# Design review: a minibinder against HypA

A phenylalanine on a helix of the bacterial hydrogenase maturation factor HypA marks this site, with hydrophobic side chains and several glutamates nearby. A 63-residue minibinder lays two helices across it.

Target sequence: MHEWALAETIIKTSINLTQEKNLSRVKEVYLKIGEIQQIDLEVFDFALKELSKGTILENAKFNFEMFPALLHCNSCGYQWSYKDSLDKLSGEEKEAIHFIPETIHVYIRCPKCGSPDFDIKEGRGVWIKDIK

Starting binder: NDIRERRLRYLEKYLRKARRSYRAVDKAIKGYGDTKRSRRRYRRIRREFRDLIREIEDAIRRV

Predicted complex (target, then binder):
């Protein structure tokens, strides 16, 4: 339900923005997606299309831009790419992170000092970049 | 009718994956929790998984 719950929120917010901009037709919606979200874009696109039916967004094209996630170790101060850690994980570990992003703290450790105590510095969220 | 069946099949597959992931995560964090902060974090992760699974189960019932 992660993709579907997000899609519901995006549709509601997009409709509100469309009304605020006084658009009579929506051609395109541009979304910016944080890497940590681990969104399955095929599922997300399908959900957006299904939930847009019967709304002003029904025939709009949804465009996705990914932005990177950075991790910061609270023990030693090291900062590194989430993608580098993710690439070392198994498919099952990635699937768990897909469902619940906070499970990165179960499977990922600081590559410099081994500490499990790190924070996500960047790379959270799904944002509406533009509607036109 | 065909839309309902596709949605149901999708949700049932998603539920199986969520349950599998929860069991793996639960197994992985048994024995973790060296600090109060880490124990609190792992409890939150378990709760979020259970809540997700319940939400999927509820969605299936509403199909």
């Amino acid at each position: 339900m992660h993709e579907w719950a997000l899609a519901e929120t995006i549709i509601k917010t997009s409709i509100n923005l469309t009304q605020e901009k006084n658009l009579s037709r929506v051609k395109e919606v541009y979304l910016k997606i944080g890497e940590i979200q681990q969104i399955d874009l095929e599922v997300f696109d399908f959900a957006l299309k299904e939930l847009s039916k019967g709304t002003i967004l029904e025939n709009a094209k949804f465009n996705f831009e990914m932005f990177p996630a950075l991790l910061h170790c609270n023990s030693c101060g090291y900062q590194w790419s989430y993608k580098d850690s993710l690439d070392k994980l198994s498919g099952e570990e990635k699937e768990a992170i897909h469902f619940i992003p906070e499970t990165i703290h179960v499977y990922i450790r600081c590559p410099k000092c081994g500490s499990p105590d790190f924070d996500i510095k960047e790379g959270r969220g799904v944002w509406i970049k533009d509607i036109k | 009718n065909d839309i309902r069946e596709r949605r149901l099949r999708y949700l049932e597959k998603y539920l199986r994956k969520a349950r599998r992931s929860y069991r793996a995560v639960d197994k992985a964090i048994k024995g973790y929790g060296d600090t109060k902060r880490s124990r609190r974090r792992y409890r939150r992760i378990r709760r979020e998984f259970r809540d997700l699974i319940r939400e999927i189960e509820d969605a299936i019932r509403r199909v």

All structures and binding changes here are computed rather than measured. Residues belong to the binder unless marked as HypA's or the target's.

## Ala18→Tyr + Arg37→Leu

Ala18→Tyr + Arg37→Leu, placed in the starting design, shifts predicted binding unfavorably. On helix 1, tyrosine meets target Phe99 as alanine does. On helix 2, leucine gives up arginine's salt bridges to target Asp117 and Asp119. That is a plausible cost, though neither replacement is tested alone. The starting design remains the current lead.

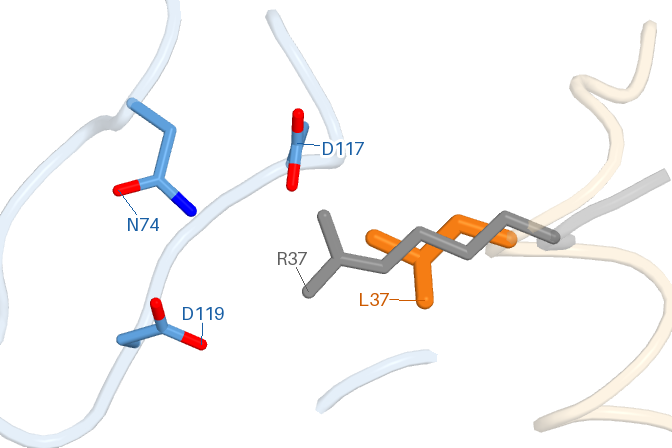
Arg37→Leu near target Asp117 and Asp119, with the old side chain gray, the new one orange and target residues blue. Here and below, any dashes link polar atoms that lie close in one sampled model; the discussion ignores those that don't recur across predictions.

## Tyr14→Lys

With the current lead as the baseline, Tyr14→Lys greatly raises predicted affinity. The helix 1 tyrosine rests against target Met1 and Phe99 and hydrogen-bonds to the backbone of target His2. Lysine still touches HypA's His2 and Phe99, while adding a salt bridge to its Glu3 and a hydrogen bond to its His98. A hydrocarbon stem with a charged tip seems to suit this mixed surface. This candidate becomes the current lead.

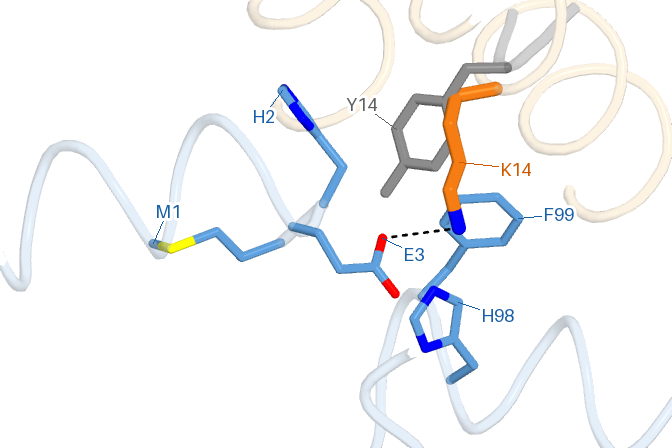
Tyr14→Lys with target Met1, His2, Glu3, His98 and Phe99.

## Val25→Arg

Following Val25→Arg, the modelled complex shows severely impaired binding. Valine on helix 1 nestles against target Thr103 and Tyr107. The arginine candidate yields no reliable structure, perhaps because a long, charged side chain cannot fit there. Valine stays.

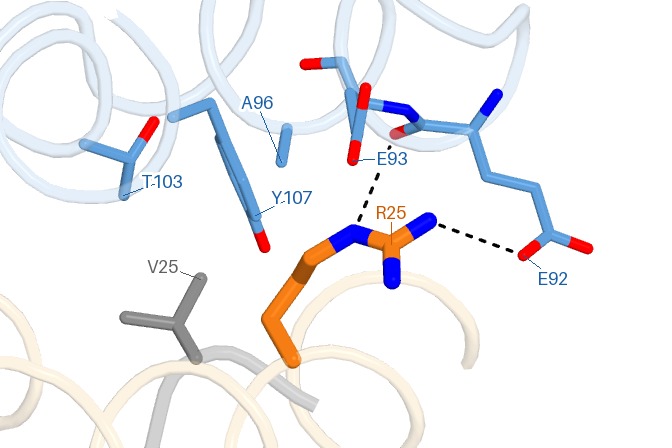
Val25→Arg near target Ala96, Thr103 and Tyr107.

## Leu11→Asp

After Leu11→Asp, the binder is expected to bind less tightly. Leucine only grazes target His2, and aspartate makes no lasting contact. Neighboring Tyr10 loses its contact with target His2 and its hydrogen bond to the backbone of target Glu3. Aspartate, a poor helix former, may unsettle helix 1, and it is dropped.

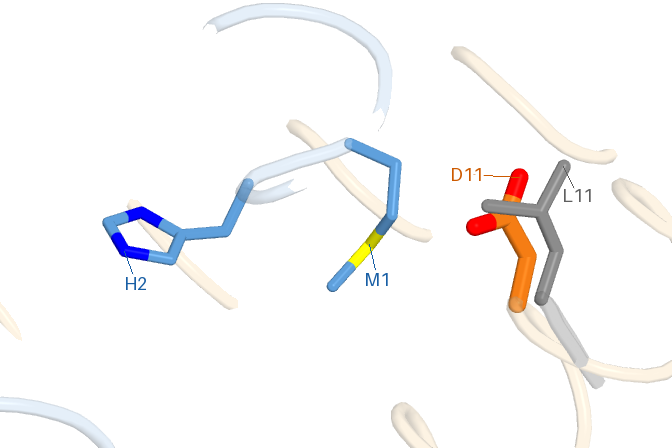
Leu11→Asp beside target Met1 and His2.

## Phe49→Leu

Placed in the current lead, Phe49→Leu shifts predicted binding sharply for the worse. From helix 2, phenylalanine covers target Ala96, Phe99, Ile100 and Thr103. With leucine, the binder cannot be placed with confidence, suggesting that a smaller hydrophobic group underfills this patch. Phenylalanine is retained.

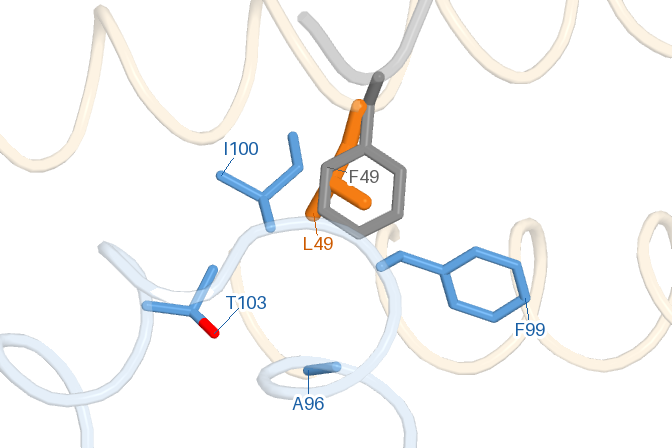
Phe49→Leu with target Ala96, Phe99, Ile100 and Thr103.

## Lys17→Glu

Relative to the current lead, Lys17→Glu keeps computed affinity near baseline. Both side chains lie along target Glu95 and Phe99 from helix 1. Glutamate brings like charges together, and Lys14 loses its polar links to target Glu3 and His98, so the contacts do not readily explain the tolerance. The current lead keeps lysine.

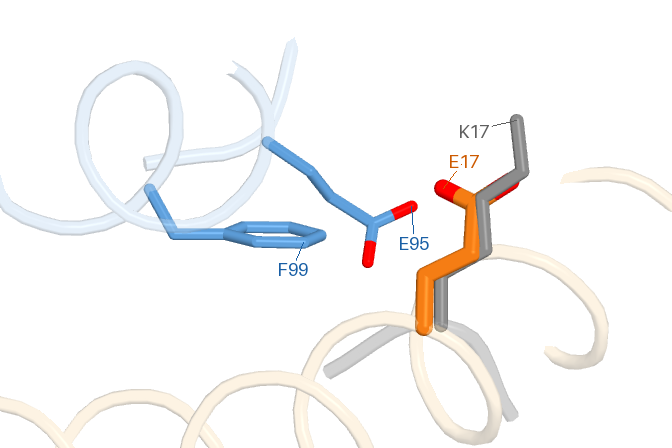
Lys17→Glu beside target Glu95 and Phe99.

## Phe49→Tyr + Glu55→Asp

With Phe49→Tyr + Glu55→Asp, the complex shows much weaker predicted binding. Tyrosine keeps target Phe99 and Ile100 but loses target Ala96 and Thr103, possibly because its hydroxyl is awkward to bury. Further along helix 2, the shorter aspartate lacks glutamate's hydrogen bond to target His2. Either could be responsible, and neither is kept.

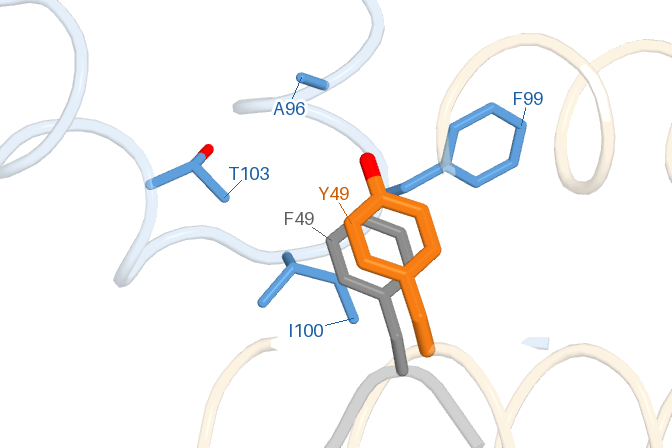
Phe49→Tyr with target Ala96, Phe99, Ile100 and Thr103.

## Ala24→Leu

Following Ala24→Leu, the binder is predicted to hold HypA more tightly. Both residues touch target Glu92 from helix 1, and Ala28 now meets target Tyr107. Leucine may cover more of the glutamate's hydrocarbon stem, though the contacts change little. This candidate becomes the current lead.

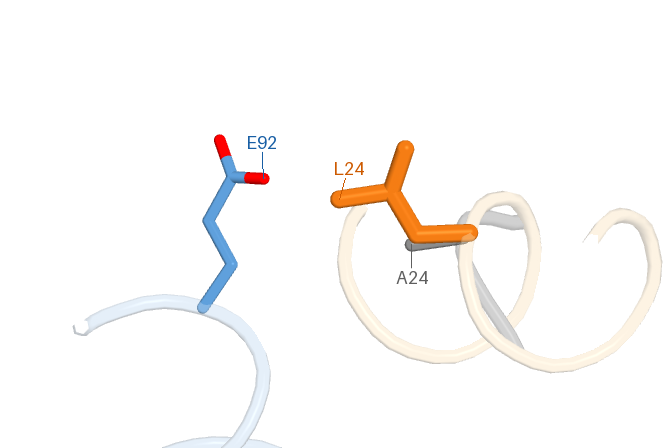
Ala24→Leu beside target Glu92.

## Glu48→Lys + Phe49→Leu

Introducing Glu48→Lys + Phe49→Leu gives a large unfavorable shift in modelled binding. Both original residues contact target Ile100, and Phe49 also reaches target Ala96 and Phe99. No dependable complex emerges. Since Phe49→Leu is damaging alone, lysine's share is unknown. The pair is set aside.

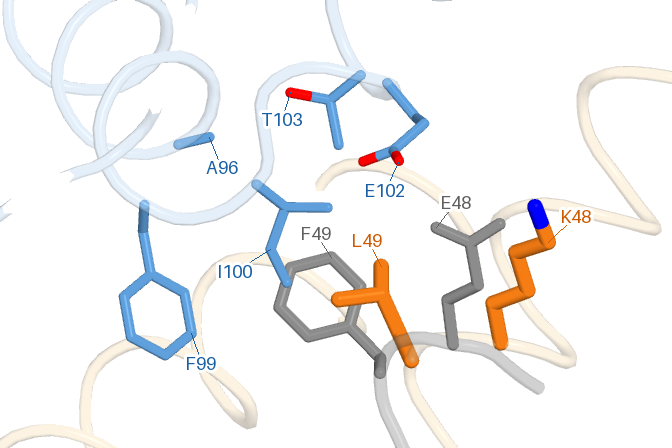
Glu48→Lys + Phe49→Leu near target Ala96, Phe99, Ile100 and Glu102.

## Leu52→Lys

Against the current lead, Leu52→Lys greatly lowers predicted affinity. Leucine on helix 2 sits against target Phe99 and Ile100, which lysine merely brushes, and the start of helix 1 loses contacts with target Trp4, Phe46 and Glu50. A charge beside the hydrophobic patch probably disturbs how the binder sits. Leucine stays.

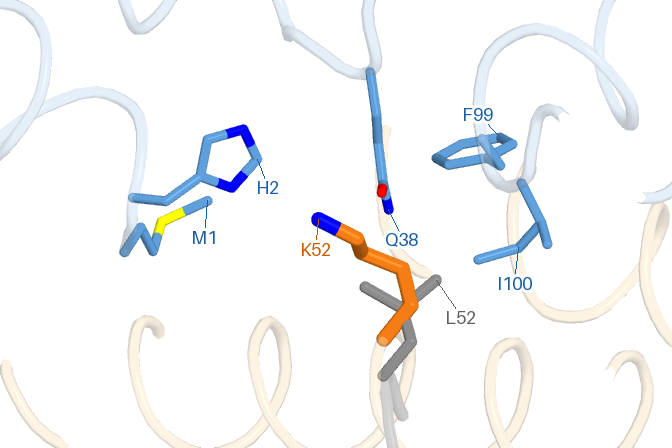
Leu52→Lys near target Gln38, Phe99 and Ile100.

## Phe49→Glu

Following Phe49→Glu, the complex shows heavily impaired binding in the prediction. The ring that covers target Ala96, Phe99 and Ile100 is gone, and the binder's placement becomes uncertain. A carboxylate is likely both too small and too costly to bury here. The current lead is unchanged.

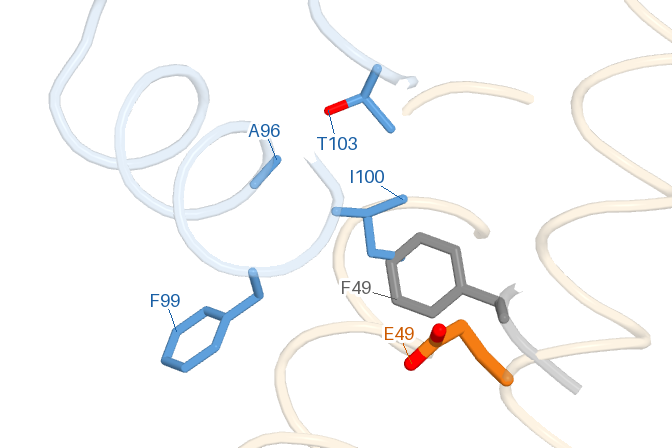
Phe49→Glu with target Ala96, Phe99, Ile100 and Thr103.

## Arg44→Ser + Ala59→Val

With Arg44→Ser + Ala59→Val, the binder is expected to bind far less tightly. Serine forfeits arginine's salt bridge to target Glu102, and valine loses alanine's faint contact with target His2. The salt bridge looks the greater loss, but these helix 2 replacements are not separated. Both are dropped.

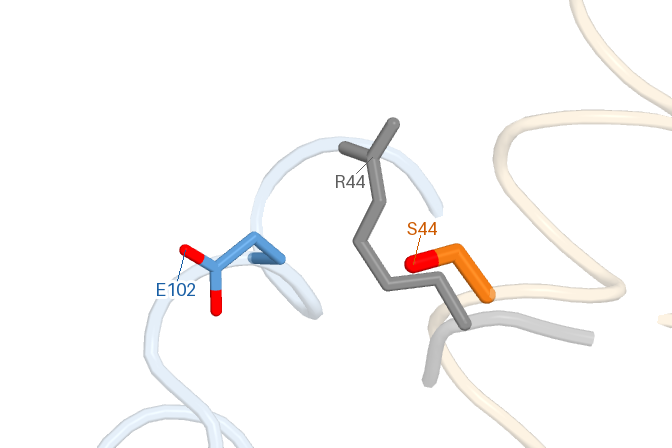
Arg44→Ser beside target Glu102.

## Ile3→Val + Tyr32→Gln

Ile3→Val + Tyr32→Gln, placed in the current lead, shifts predicted binding favorably. Early in helix 1, valine keeps isoleucine's contact with target Glu50 and adds target Phe46. In the loop, glutamine gives up tyrosine's packing against target Val106, preserves the hydrogen bond to that residue's backbone, and adds one to target Arg109. Either replacement may supply the gain, and both join the current lead.

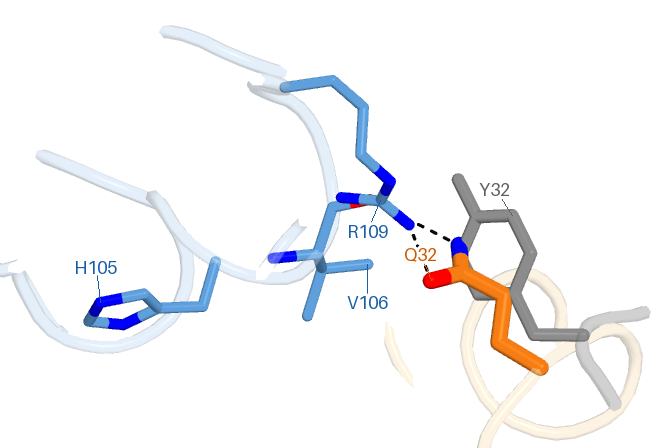
Tyr32→Gln with target His105, Val106 and Arg109.

## Glu48→Gln

Compared with the current lead, Glu48→Gln leaves predicted affinity about at baseline. Both side chains lean on target Ile100 from helix 2, suggesting that this contact needs no negative charge. The replacement is not carried forward.

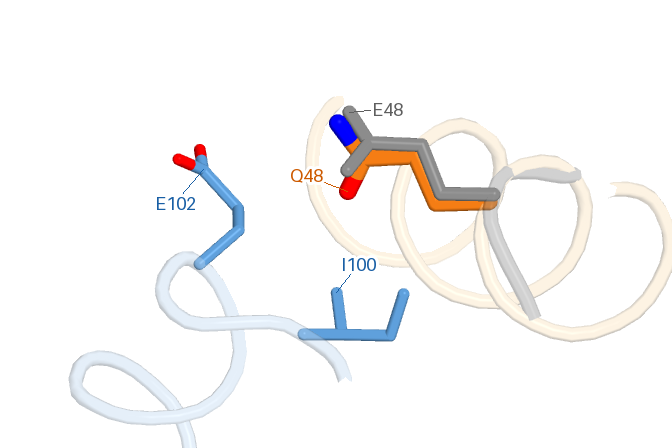
Glu48→Gln beside target Ile100 and Glu102.

## Arg7→Leu + Leu52→Pro

After Arg7→Leu + Leu52→Pro, the modelled complex shows far poorer binding. Arg7 on helix 1 lies against target Trp4 and pairs with target Glu8, while Leu52 meets target Phe99 and Ile100. The candidate has no trustworthy structure. Leucine cannot form the salt bridge and proline may distort helix 2, so both are suspect and neither is kept.

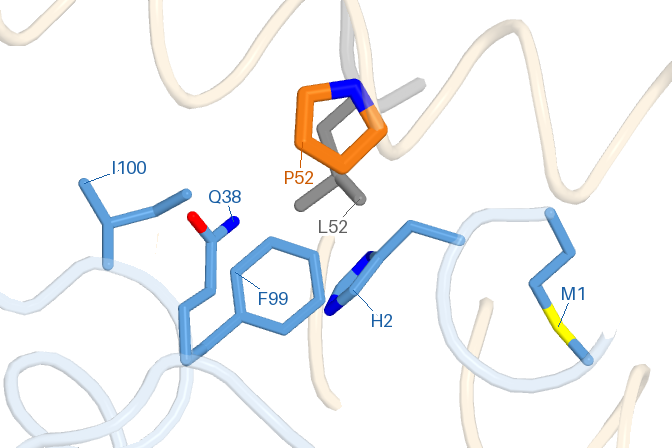
Leu52→Pro near target Gln38, Phe99 and Ile100.

## Tyr42→Gly + Glu55→Tyr

Following Tyr42→Gly + Glu55→Tyr, the binder is predicted to hold HypA much less tightly. Glycine removes a contact with target Val106 and may loosen helix 2, and Ile29 loses the same partner. Tyr55 trades glutamate's hydrogen bond to target His2 for one to target Glu8, and touches target His2 and Ala5. The separate effects are unknown, and the pair is discarded.

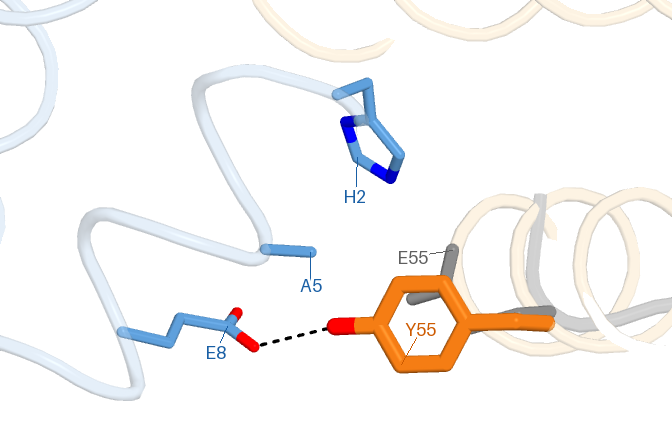
Glu55→Tyr with target His2, Ala5 and Glu8.

## The resulting design

The best design overall carries Ile3→Val + Tyr14→Lys + Ala24→Leu + Tyr32→Gln. Its predicted binding is far better than the starting design's, and its interface is modelled with confidence.

Final binder: NDVRERRLRYLEKKLRKARRSYRLVDKAIKGQGDTKRSRRRYRRIRREFRDLIREIEDAIRRV

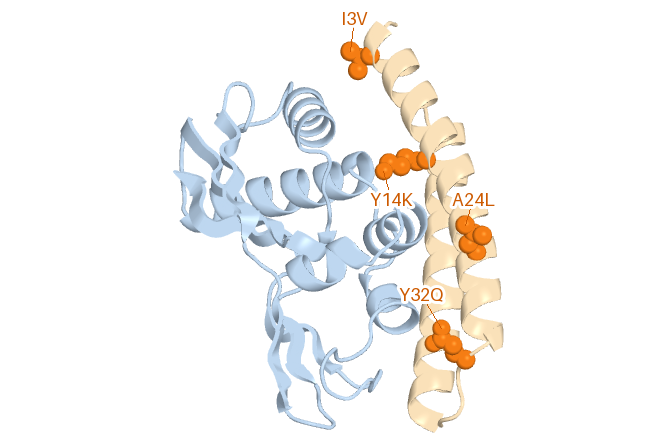
The whole final complex, with HypA pale blue, the binder pale orange and side chains that differ from the start as orange spheres.

## What HypA wants from a binder

The predictions favor a hydrophobic center: phenylalanine at binder position 49 and leucine at 52 over target Phe99 and Ile100, with a compact valine at 25 against target Thr103 and Tyr107.

Around that center, they favor lysine at 14, reaching target Glu3 and His98, and leucine at 24 against target Glu92. Valine at 3 and glutamine at 32 are supported only together. The arginines at 7, 37 and 44 pair with target acids and look worth keeping, as do Tyr42 and Glu55, although that evidence comes entirely from paired replacements. Position 17 tolerates glutamate and position 48 glutamine, with no predicted gain.

The predictions argue against charged side chains at 25, 49 and 52, against shrinking the ring at 49 to leucine, and against aspartate at 11, despite that position's scant contact with HypA. Proline and glycine in helix 2 are probably also best avoided.